# Changing a minibinder against a Sphingomonadaceae polyketide cyclase/dehydrase

The surface covered by this binder centres on a helix near the target's C-terminus, where a pair of glycines leaves a shallow patch among hydrophobic and charged side chains. Neighbouring loops add a proline, a tryptophan and an isoleucine. The target is a Sphingomonadaceae protein of the polyketide cyclase/dehydrase and lipid transport family, and the binder is a 79-residue miniprotein. All structures and binding effects here are computed predictions, not experimental findings.

Target sequence: MPAIKKHAQATINRSADDIWARIGNFADISWIPGTEPQNCTMNGNLRSVTKDAWSFNLVQRLTEHDDKRHTYSYDLPEPISFESIAGPGKIVHVLNGTLTVTPTGESQSHVTWDLEAEDFIAGGAFVEYQLALDTVKAELEG

Starting binder: MRYRYINDPAARFAVFLALADLGVSDDDIVAILKEFFVASQEPGREYYFRPRYERPDGRRPKRLDIYTADGVLEKEISR

This is the structural model for those sequences.
Amino acid sequence: MPAIKKHAQATINRSADDIWARIGNFADISWIPGTEPQNCTMNGNLRSVTKDAWSFNLVQRLTEHDDKRHTYSYDLPEPISFESIAGPGKIVHVLNGTLTVTPTGESQSHVTWDLEAEDFIAGGAFVEYQLALDTVKAELEG
Amino acid sequence: MRYRYINDPAARFAVFLALADLGVSDDDIVAILKEFFVASQEPGREYYFRPRYERPDGRRPKRLDIYTADGVLEKEISR
Repeated sequence: MPAIKKHAQATINRSADDIWARIGNFADISWIPGTEPQNCTMNGNLRSVTKDAWSFNLVQRLTEHDDKRHTYSYDLPEPISFESIAGPGKIVHVLNGTLTVTPTGESQSHVTWDLEAEDFIAGGAFVEYQLALDTVKAELEG
Repeated sequence: MRYRYINDPAARFAVFLALADLGVSDDDIVAILKEFFVASQEPGREYYFRPRYERPDGRRPKRLDIYTADGVLEKEISR
């Protein structure tokens, strides 16, 4: 499946360790806007996210996690139907993500969230990723 | 169909699709969602995004309306 790449990023005035403590646990999505810890369950390397009103589960598979390098990556183990919100034929087959924190100073770091996804999902995923990075920046710096 | 845009990632994706169909850039969509997400952090403030269509085809929205929880039209975004 052809996929396109998108790149979200933010500079956060905190150490990489402090940022990673907040965002570096794949099982903890509470830093992402509109999510709660109870919305997320783990089965091995599979993260399942759902909310009461959703018609589907978002299941993502952790493929790499390195706390020393401050990075983790994930993909889709199975295609996800977005038809209930995006219309007929909108099935997501590819949604790969990599989140990385890179120190740029003692109290400053760059956070990058790279994604690779089919064209129809890539923009929406980028918007969510960038919104989440902007939100956690505000949280950590406030 | 009403969307509970700011507190629900699936609803935000539906809003993204509507805004993209209206020709709004990804960066501008981030700015719009960020504005209403920040505003919605105040107690009792919730916003609903509703795409509006022009018949007869109904494929692409003509505009996106943003309402307060009380039903007051806060913003219109059109082509």

The binder's first helix sets Pro9, Ala10, Arg12, Phe13, Phe16 and Leu17 against the target's loops and helix. Its second helix contributes Asp26, Ile29, Val30, Lys34 and Phe37. Every change is made in the binder, and each mutant is compared with the parent sequence, meaning the best design so far.

## Leu17→Ile

Leu17→Ile leaves the prediction about level. Both side chains rest against the target's Ala86, so this first-helix position seems to accept either branching pattern. The parent sequence keeps leucine.

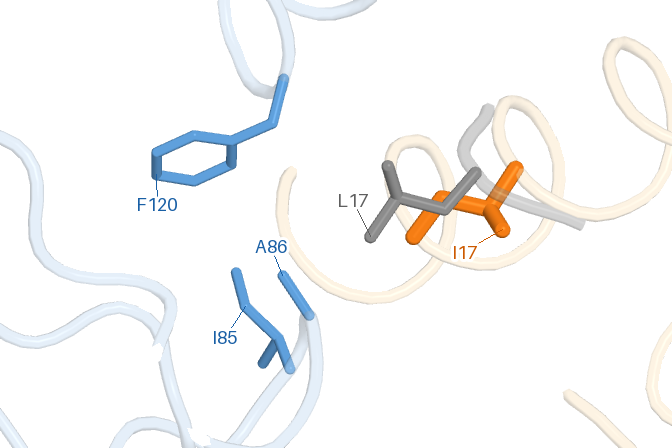
Leu17→Ile near Ile85, Ala86 and Phe120, with the old side chain in gray, the new one in orange and target residues in blue. Each close-up shows one of several predicted models, with close polar atoms joined by dashes; only those that persist from model to model count as bonds in the text.

## Arg12→Val/Val30→Met

With Arg12→Val/Val30→Met, the mutant comes out far behind in the prediction, and it cannot be placed reliably on the target. In the parent sequence, Arg12 hydrogen-bonds to the backbone of target Pro33, forms a salt bridge with Glu128, and lies against both residues and Leu131. Val30 meets target Val127 and Gln130. Valine cannot supply arginine's polar interactions, although methionine may share the blame. Neither change is kept.

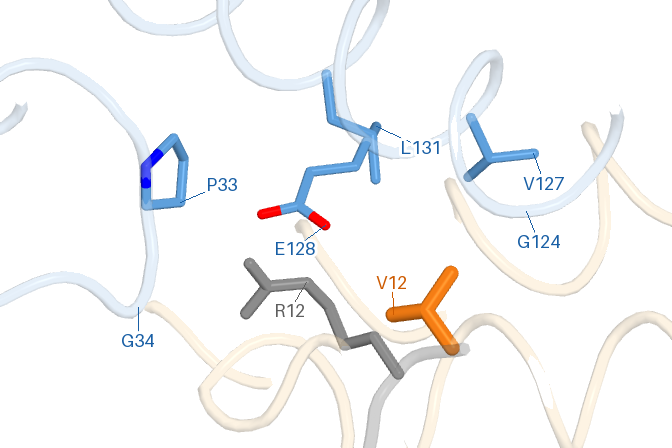
Arg12→Val with target Pro33, Glu128 and Leu131.

## Arg12→Met

The modelled interface deteriorates with Arg12→Met, again leaving the binder's position uncertain. Methionine is long and flexible but uncharged and cannot donate a side-chain hydrogen bond. Length alone appears insufficient between the target's Pro33 and Glu128, and the change is dropped.

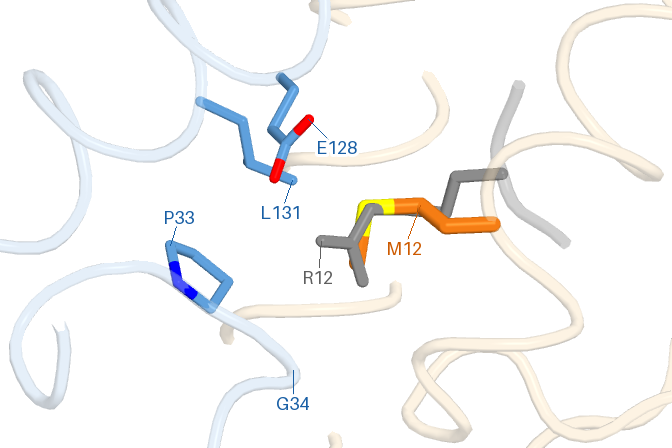
Arg12→Met beside target Pro33, Gly34, Glu128 and Leu131.

## Arg12→Lys

Arg12→Lys comes out behind in the prediction, with no dependable bound arrangement. Lysine retains the charge but ends in a single amino group. Arginine's broad guanidinium group donates hydrogen bonds in several directions, which may let it engage the target's loop and helix together. Arginine stays.

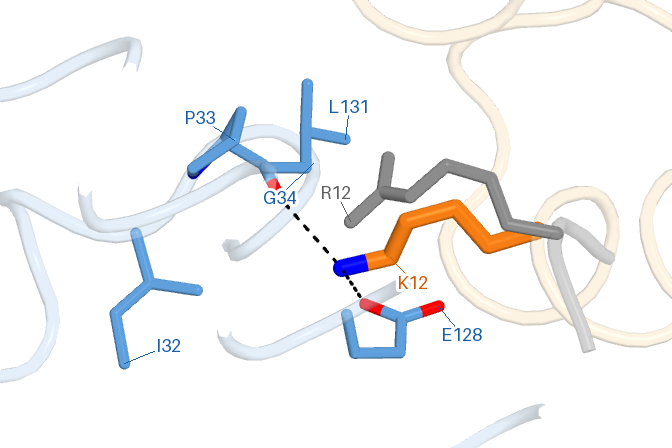
Arg12→Lys among target Ile32, Pro33, Glu128 and Leu131.

## Val30→Ala

Val30→Ala makes little difference to the modelled interface. Even alanine reaches the target's Val127 and Gln130 from the second helix, suggesting that valine's extra methyl groups add little. The parent sequence is unchanged.

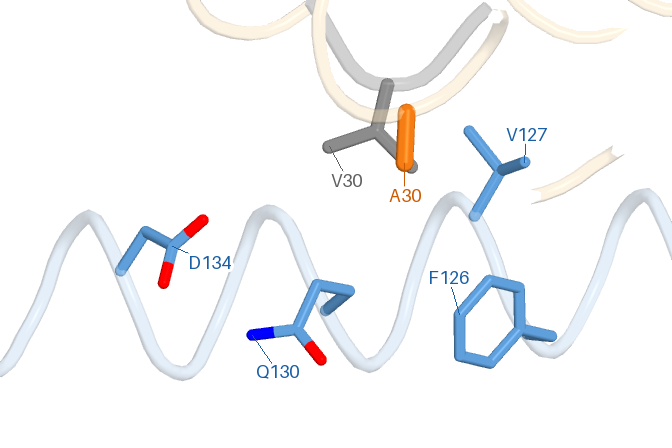
Val30→Ala facing target Phe126, Val127 and Gln130.

## Asp8→Ser/Ala10→Phe

The Asp8→Ser/Ala10→Phe mutant holds roughly even in the prediction. Loop residue Asp8 only grazes target Lys51 and Trp54, and serine is similarly marginal near Gly34 and Lys51. Phenylalanine extends Ala10's contact with target Trp54 to Lys51, Phe56 and Leu58, while binder Ala11 also meets Trp54. Broader contact brings no net benefit, and the pair is set aside.

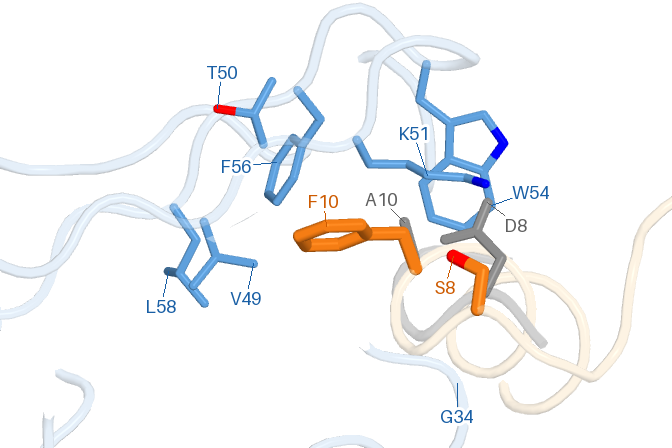
Asp8→Ser/Ala10→Phe near target Lys51, Trp54, Phe56 and Leu58.

## Phe13→Ile

Phe13→Ile comes out ahead in the prediction. Isoleucine retains the ring's contacts with target Ile85, Ile121 and Gly124 and adds Glu128. A compact hydrophobic side chain may seat the first helix better against this shallow patch.

Other contacts shift too. Binder Asp8 gains a salt bridge with target Lys51, and Ala10 reaches Ile85. On the second helix, Val30 trades target Gln130 for Phe126, Asp26 leaves Phe126, and Ile29 leaves Val127. This mutant becomes the parent sequence.

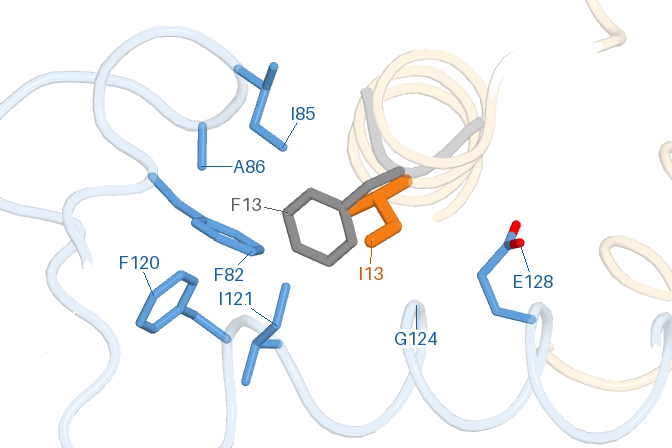
Phe13→Ile surrounded by target Ile85, Ile121, Gly124 and Glu128.

## Asp26→Arg/Leu33→Met

Under Asp26→Arg/Leu33→Met, the modelled interface deteriorates sharply and no trustworthy placement emerges. Both positions lie on the second helix, where Asp26 now just brushes target Lys6 and Leu33 touches Val127. Arginine could repel that lysine, or methionine could fit poorly, but the effects cannot be separated. Both are discarded.

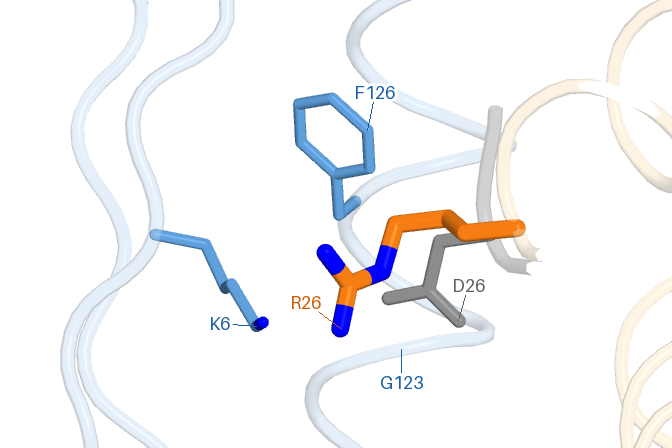
Asp26→Arg near target Lys6, Gly123 and Phe126.

## Asn7→Asp

Asn7→Asp falls far behind in the prediction, and the binding geometry becomes uncertain. This loop asparagine makes only glancing contact with target Gly34 and Lys51, which does little to explain so large an effect. Losing the amide donor or placing a second negative charge beside binder Asp8 might matter. Asparagine remains.

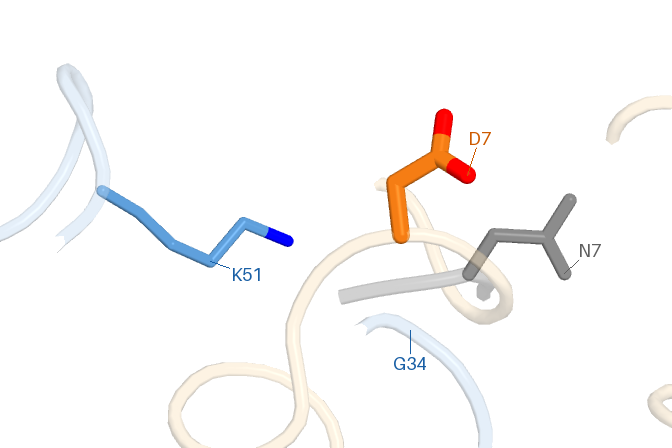
Asn7→Asp next to target Gly34 and Lys51.

## Leu33→Phe

With Leu33→Phe, the modelled interface deteriorates. The ring still touches target Val127, but binder Asp8 loses its salt bridge to Lys51 and hydrogen bond to Trp54, and Val30 leaves Phe126. New contacts from binder Pro9, Asp26 and Ile29, to target Lys51, Phe126 and Val127 respectively, do not compensate. The bulkier residue may shift the whole binder, and it is not retained.

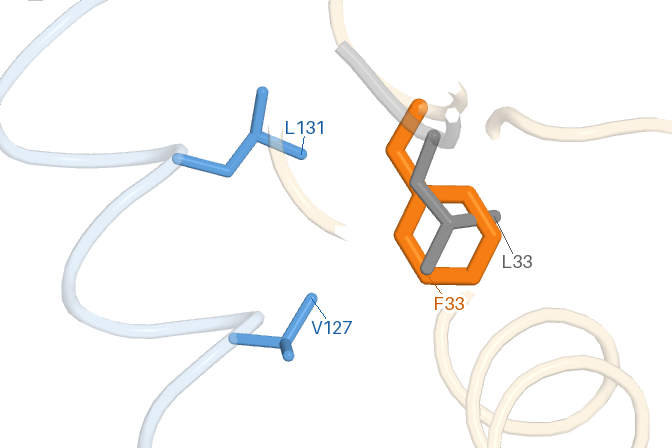
Leu33→Phe against target Val127 and Leu131.

## Leu17→Gln

Leu17→Gln puts the mutant well behind in the prediction. Glutamine meets target Phe120 instead of Ala86, binder Ile13 loses Ile85, and Asp8 touches Lys51 without a salt bridge. Since isoleucine is tolerated here, the likely problem is a polar amide in a hydrophobic setting. Leucine stays.

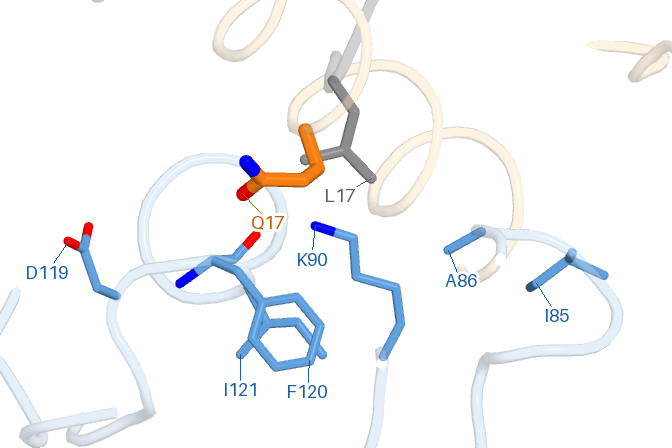
Leu17→Gln near target Ile85, Ala86 and Phe120.

## Asn7→His/Pro9→Phe

The modelled interface deteriorates markedly with Asn7→His/Pro9→Phe. Histidine skims target Gly34 and no longer Lys51. Phenylalanine abandons proline's partners, target Gly34 and Trp54, for Val49, Lys51 and Phe56. Binder Tyr3 picks up target Trp54, while Asp26 and Ile29 regain Phe126 and Val127. Larger rings may disturb the start of the first helix, though neither change is tested alone. Neither carries forward.

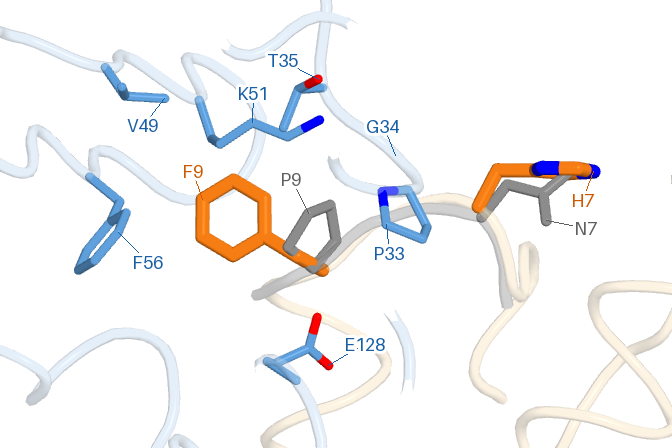
Asn7→His/Pro9→Phe with target Gly34, Val49, Lys51 and Phe56.

## Val30→Leu/Phe37→Tyr

The modelled interface improves with Val30→Leu/Phe37→Tyr. Where valine touches target Phe126 and Val127, leucine spans Val127, Gln130 and Leu131. Tyrosine keeps phenylalanine's contact with target Pro33 but gives up Leu131, and binder Asp8 loses its salt bridge to Lys51. Leucine's longer reach along the target helix is a plausible benefit, but the credit belongs to the pair. Both join Ile13 in the parent sequence.

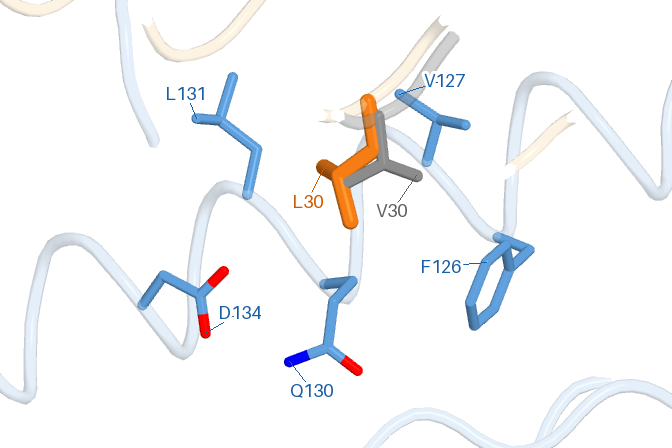
Val30→Leu alongside target Val127, Gln130 and Leu131.

## Arg2→Gln

The prediction is essentially unmoved by Arg2→Gln. Neither side chain maintains contact with the target from this N-terminal loop, consistent with the charge mattering little. The change is not adopted.

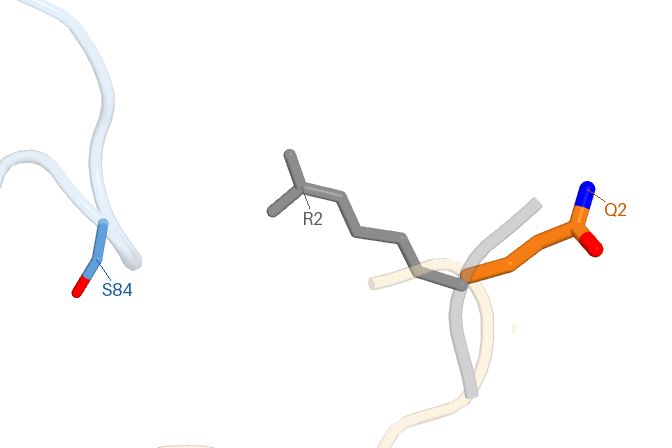
Arg2→Gln shown with target Ser84.

## Arg12→Asn

Arg12→Asn comes out far behind in the prediction. Asparagine scarcely reaches target Glu128, losing the salt bridge, the hydrogen bond to Pro33 and the packing against Pro33 and Leu131. Binder Ile13 also loses target Ile85 and Glu128, although Pro9 gains Glu128 and Leu33 gains Val127. Together with the other replacements, this suggests that the site needs arginine's reach, charge and hydrogen-bonding geometry combined. Arginine is retained.

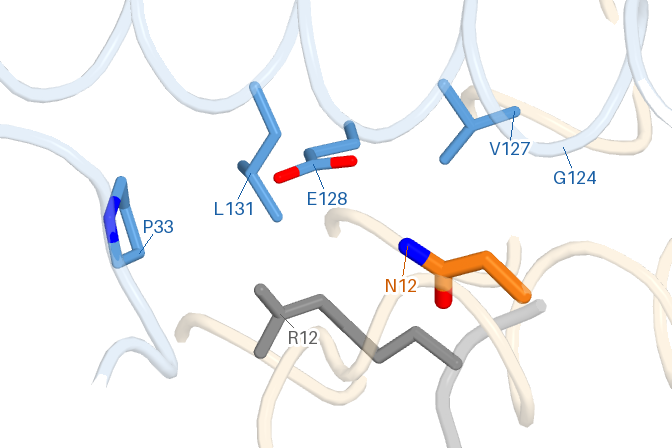
Arg12→Asn with target Pro33, Glu128 and Leu131.

## Tyr5→Ser/Asp26→Glu

Tyr5→Ser/Asp26→Glu leaves the modelled interface about as good as before. Loop position 5 has no lasting target contact with either residue. Asp26 forms a salt bridge with target Lys6 in this parent sequence, and the longer glutamate preserves it while also touching Phe126. The pair is not kept.

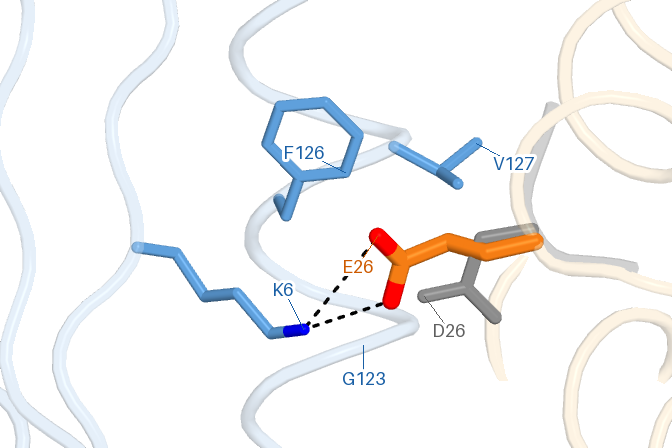
Asp26→Glu beside target Lys6 and Phe126.

## Asp26→Glu/Arg52→Val

For Asp26→Glu/Arg52→Val, the prediction stays about level. Glutamate again pairs with target Lys6 and adds Phe126. Position 52, on the binder's first strand, makes no persistent target contact as arginine or valine. The parent sequence stands.

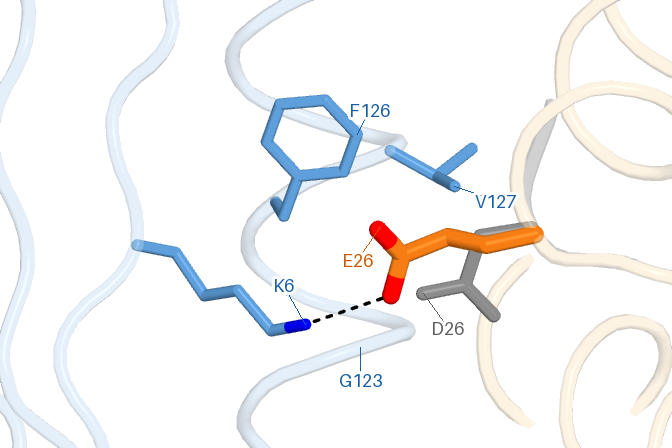
Asp26→Glu with target Lys6, Gly123 and Phe126.

## Asp26→Glu/Arg50→Glu

Asp26→Glu/Arg50→Glu comes out neither ahead nor behind in the prediction. Glu26 repeats its contacts with target Lys6 and Phe126, while strand position 50 stays out of steady contact despite its reversed charge. Across these mutants, either acid appears to serve at position 26. Neither change is adopted.

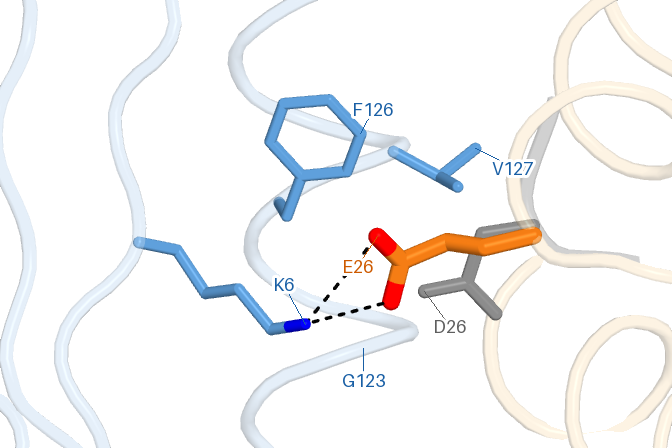
Asp26→Glu near target Lys6, Phe126 and Val127.

## Lys34→His/Tyr37→Lys

With Lys34→His/Tyr37→Lys, the modelled interface deteriorates severely. Histidine preserves lysine's packing against target Leu131 and Asp134, but a hydrogen bond replaces the salt bridge to Asp134. Lys37 touches target Pro33, as tyrosine does, and adds Thr135, while binder Leu30 loses Val127. The lost charge pair, the lost aromatic ring or both could be responsible. The pair is rejected.

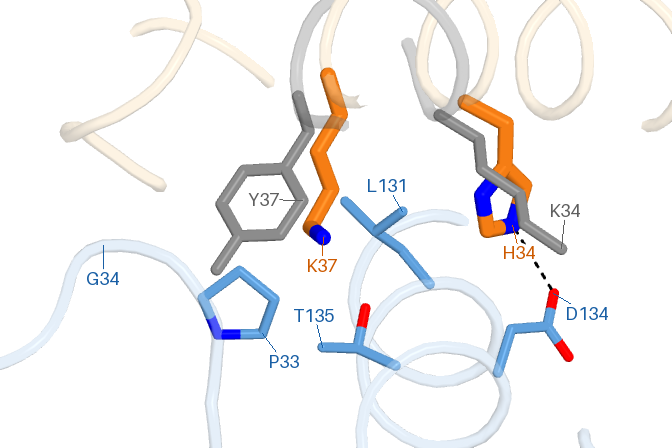
Lys34→His/Tyr37→Lys facing target Pro33, Leu131, Asp134 and Thr135.

## The resulting design

The best design carries Phe13→Ile/Val30→Leu/Phe37→Tyr. It comes out far ahead of the starting binder in the prediction, and its interface is modelled with confidence.

Final binder: MRYRYINDPAARIAVFLALADLGVSDDDILAILKEFYVASQEPGREYYFRPRYERPDGRRPKRLDIYTADGVLEKEISR

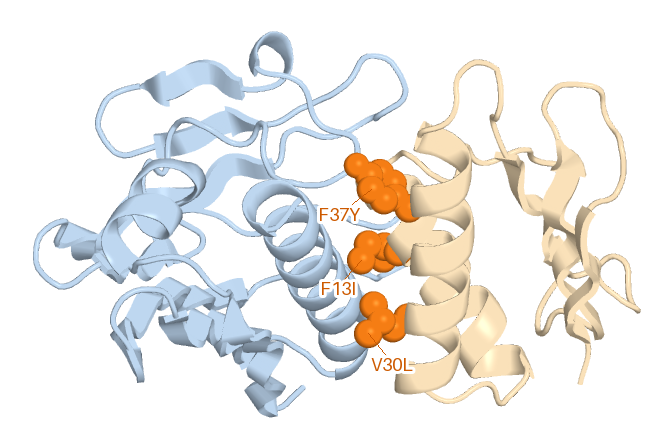
The final complex, with the target in pale blue, the binder in pale orange and side chains that differ from the start as orange spheres.

## What this target wants from a binder

The predictions favor arginine at binder position 12, linking the backbone of target Pro33 to Glu128. Methionine, lysine and asparagine all fall short. Nearby, they favor isoleucine over phenylalanine at 13, against target Ile85, Ile121 and Gly124, and leucine or isoleucine at 17, against Ala86. Binder Phe16 covers target Gly123, Gly124 and Val127, though its importance is untested.

At the start of the first helix, the final model has binder Asn7 hydrogen-bonding to the backbone of target Gly34, Asp8 hydrogen-bonding to Trp54, and Pro9 and Ala10 lying against that tryptophan. On the second helix, the favored combination is an acid at 26 for target Lys6, leucine at 30 along Val127 and Leu131, lysine at 34 for Asp134, and tyrosine at 37 over Pro33. Support for these second-helix choices comes from paired changes.

The predictions argue against replacing Arg12 and against aspartate at 7, glutamine at 17 or phenylalanine at 33. They also disfavor the pairs Asp26→Arg/Leu33→Met, Asn7→His/Pro9→Phe and Lys34→His/Tyr37→Lys. Overall, they favor well-fitted hydrophobic side chains along the target helix, flanked by complementary charges, while extra bulk or contact alone is no assurance of a gain.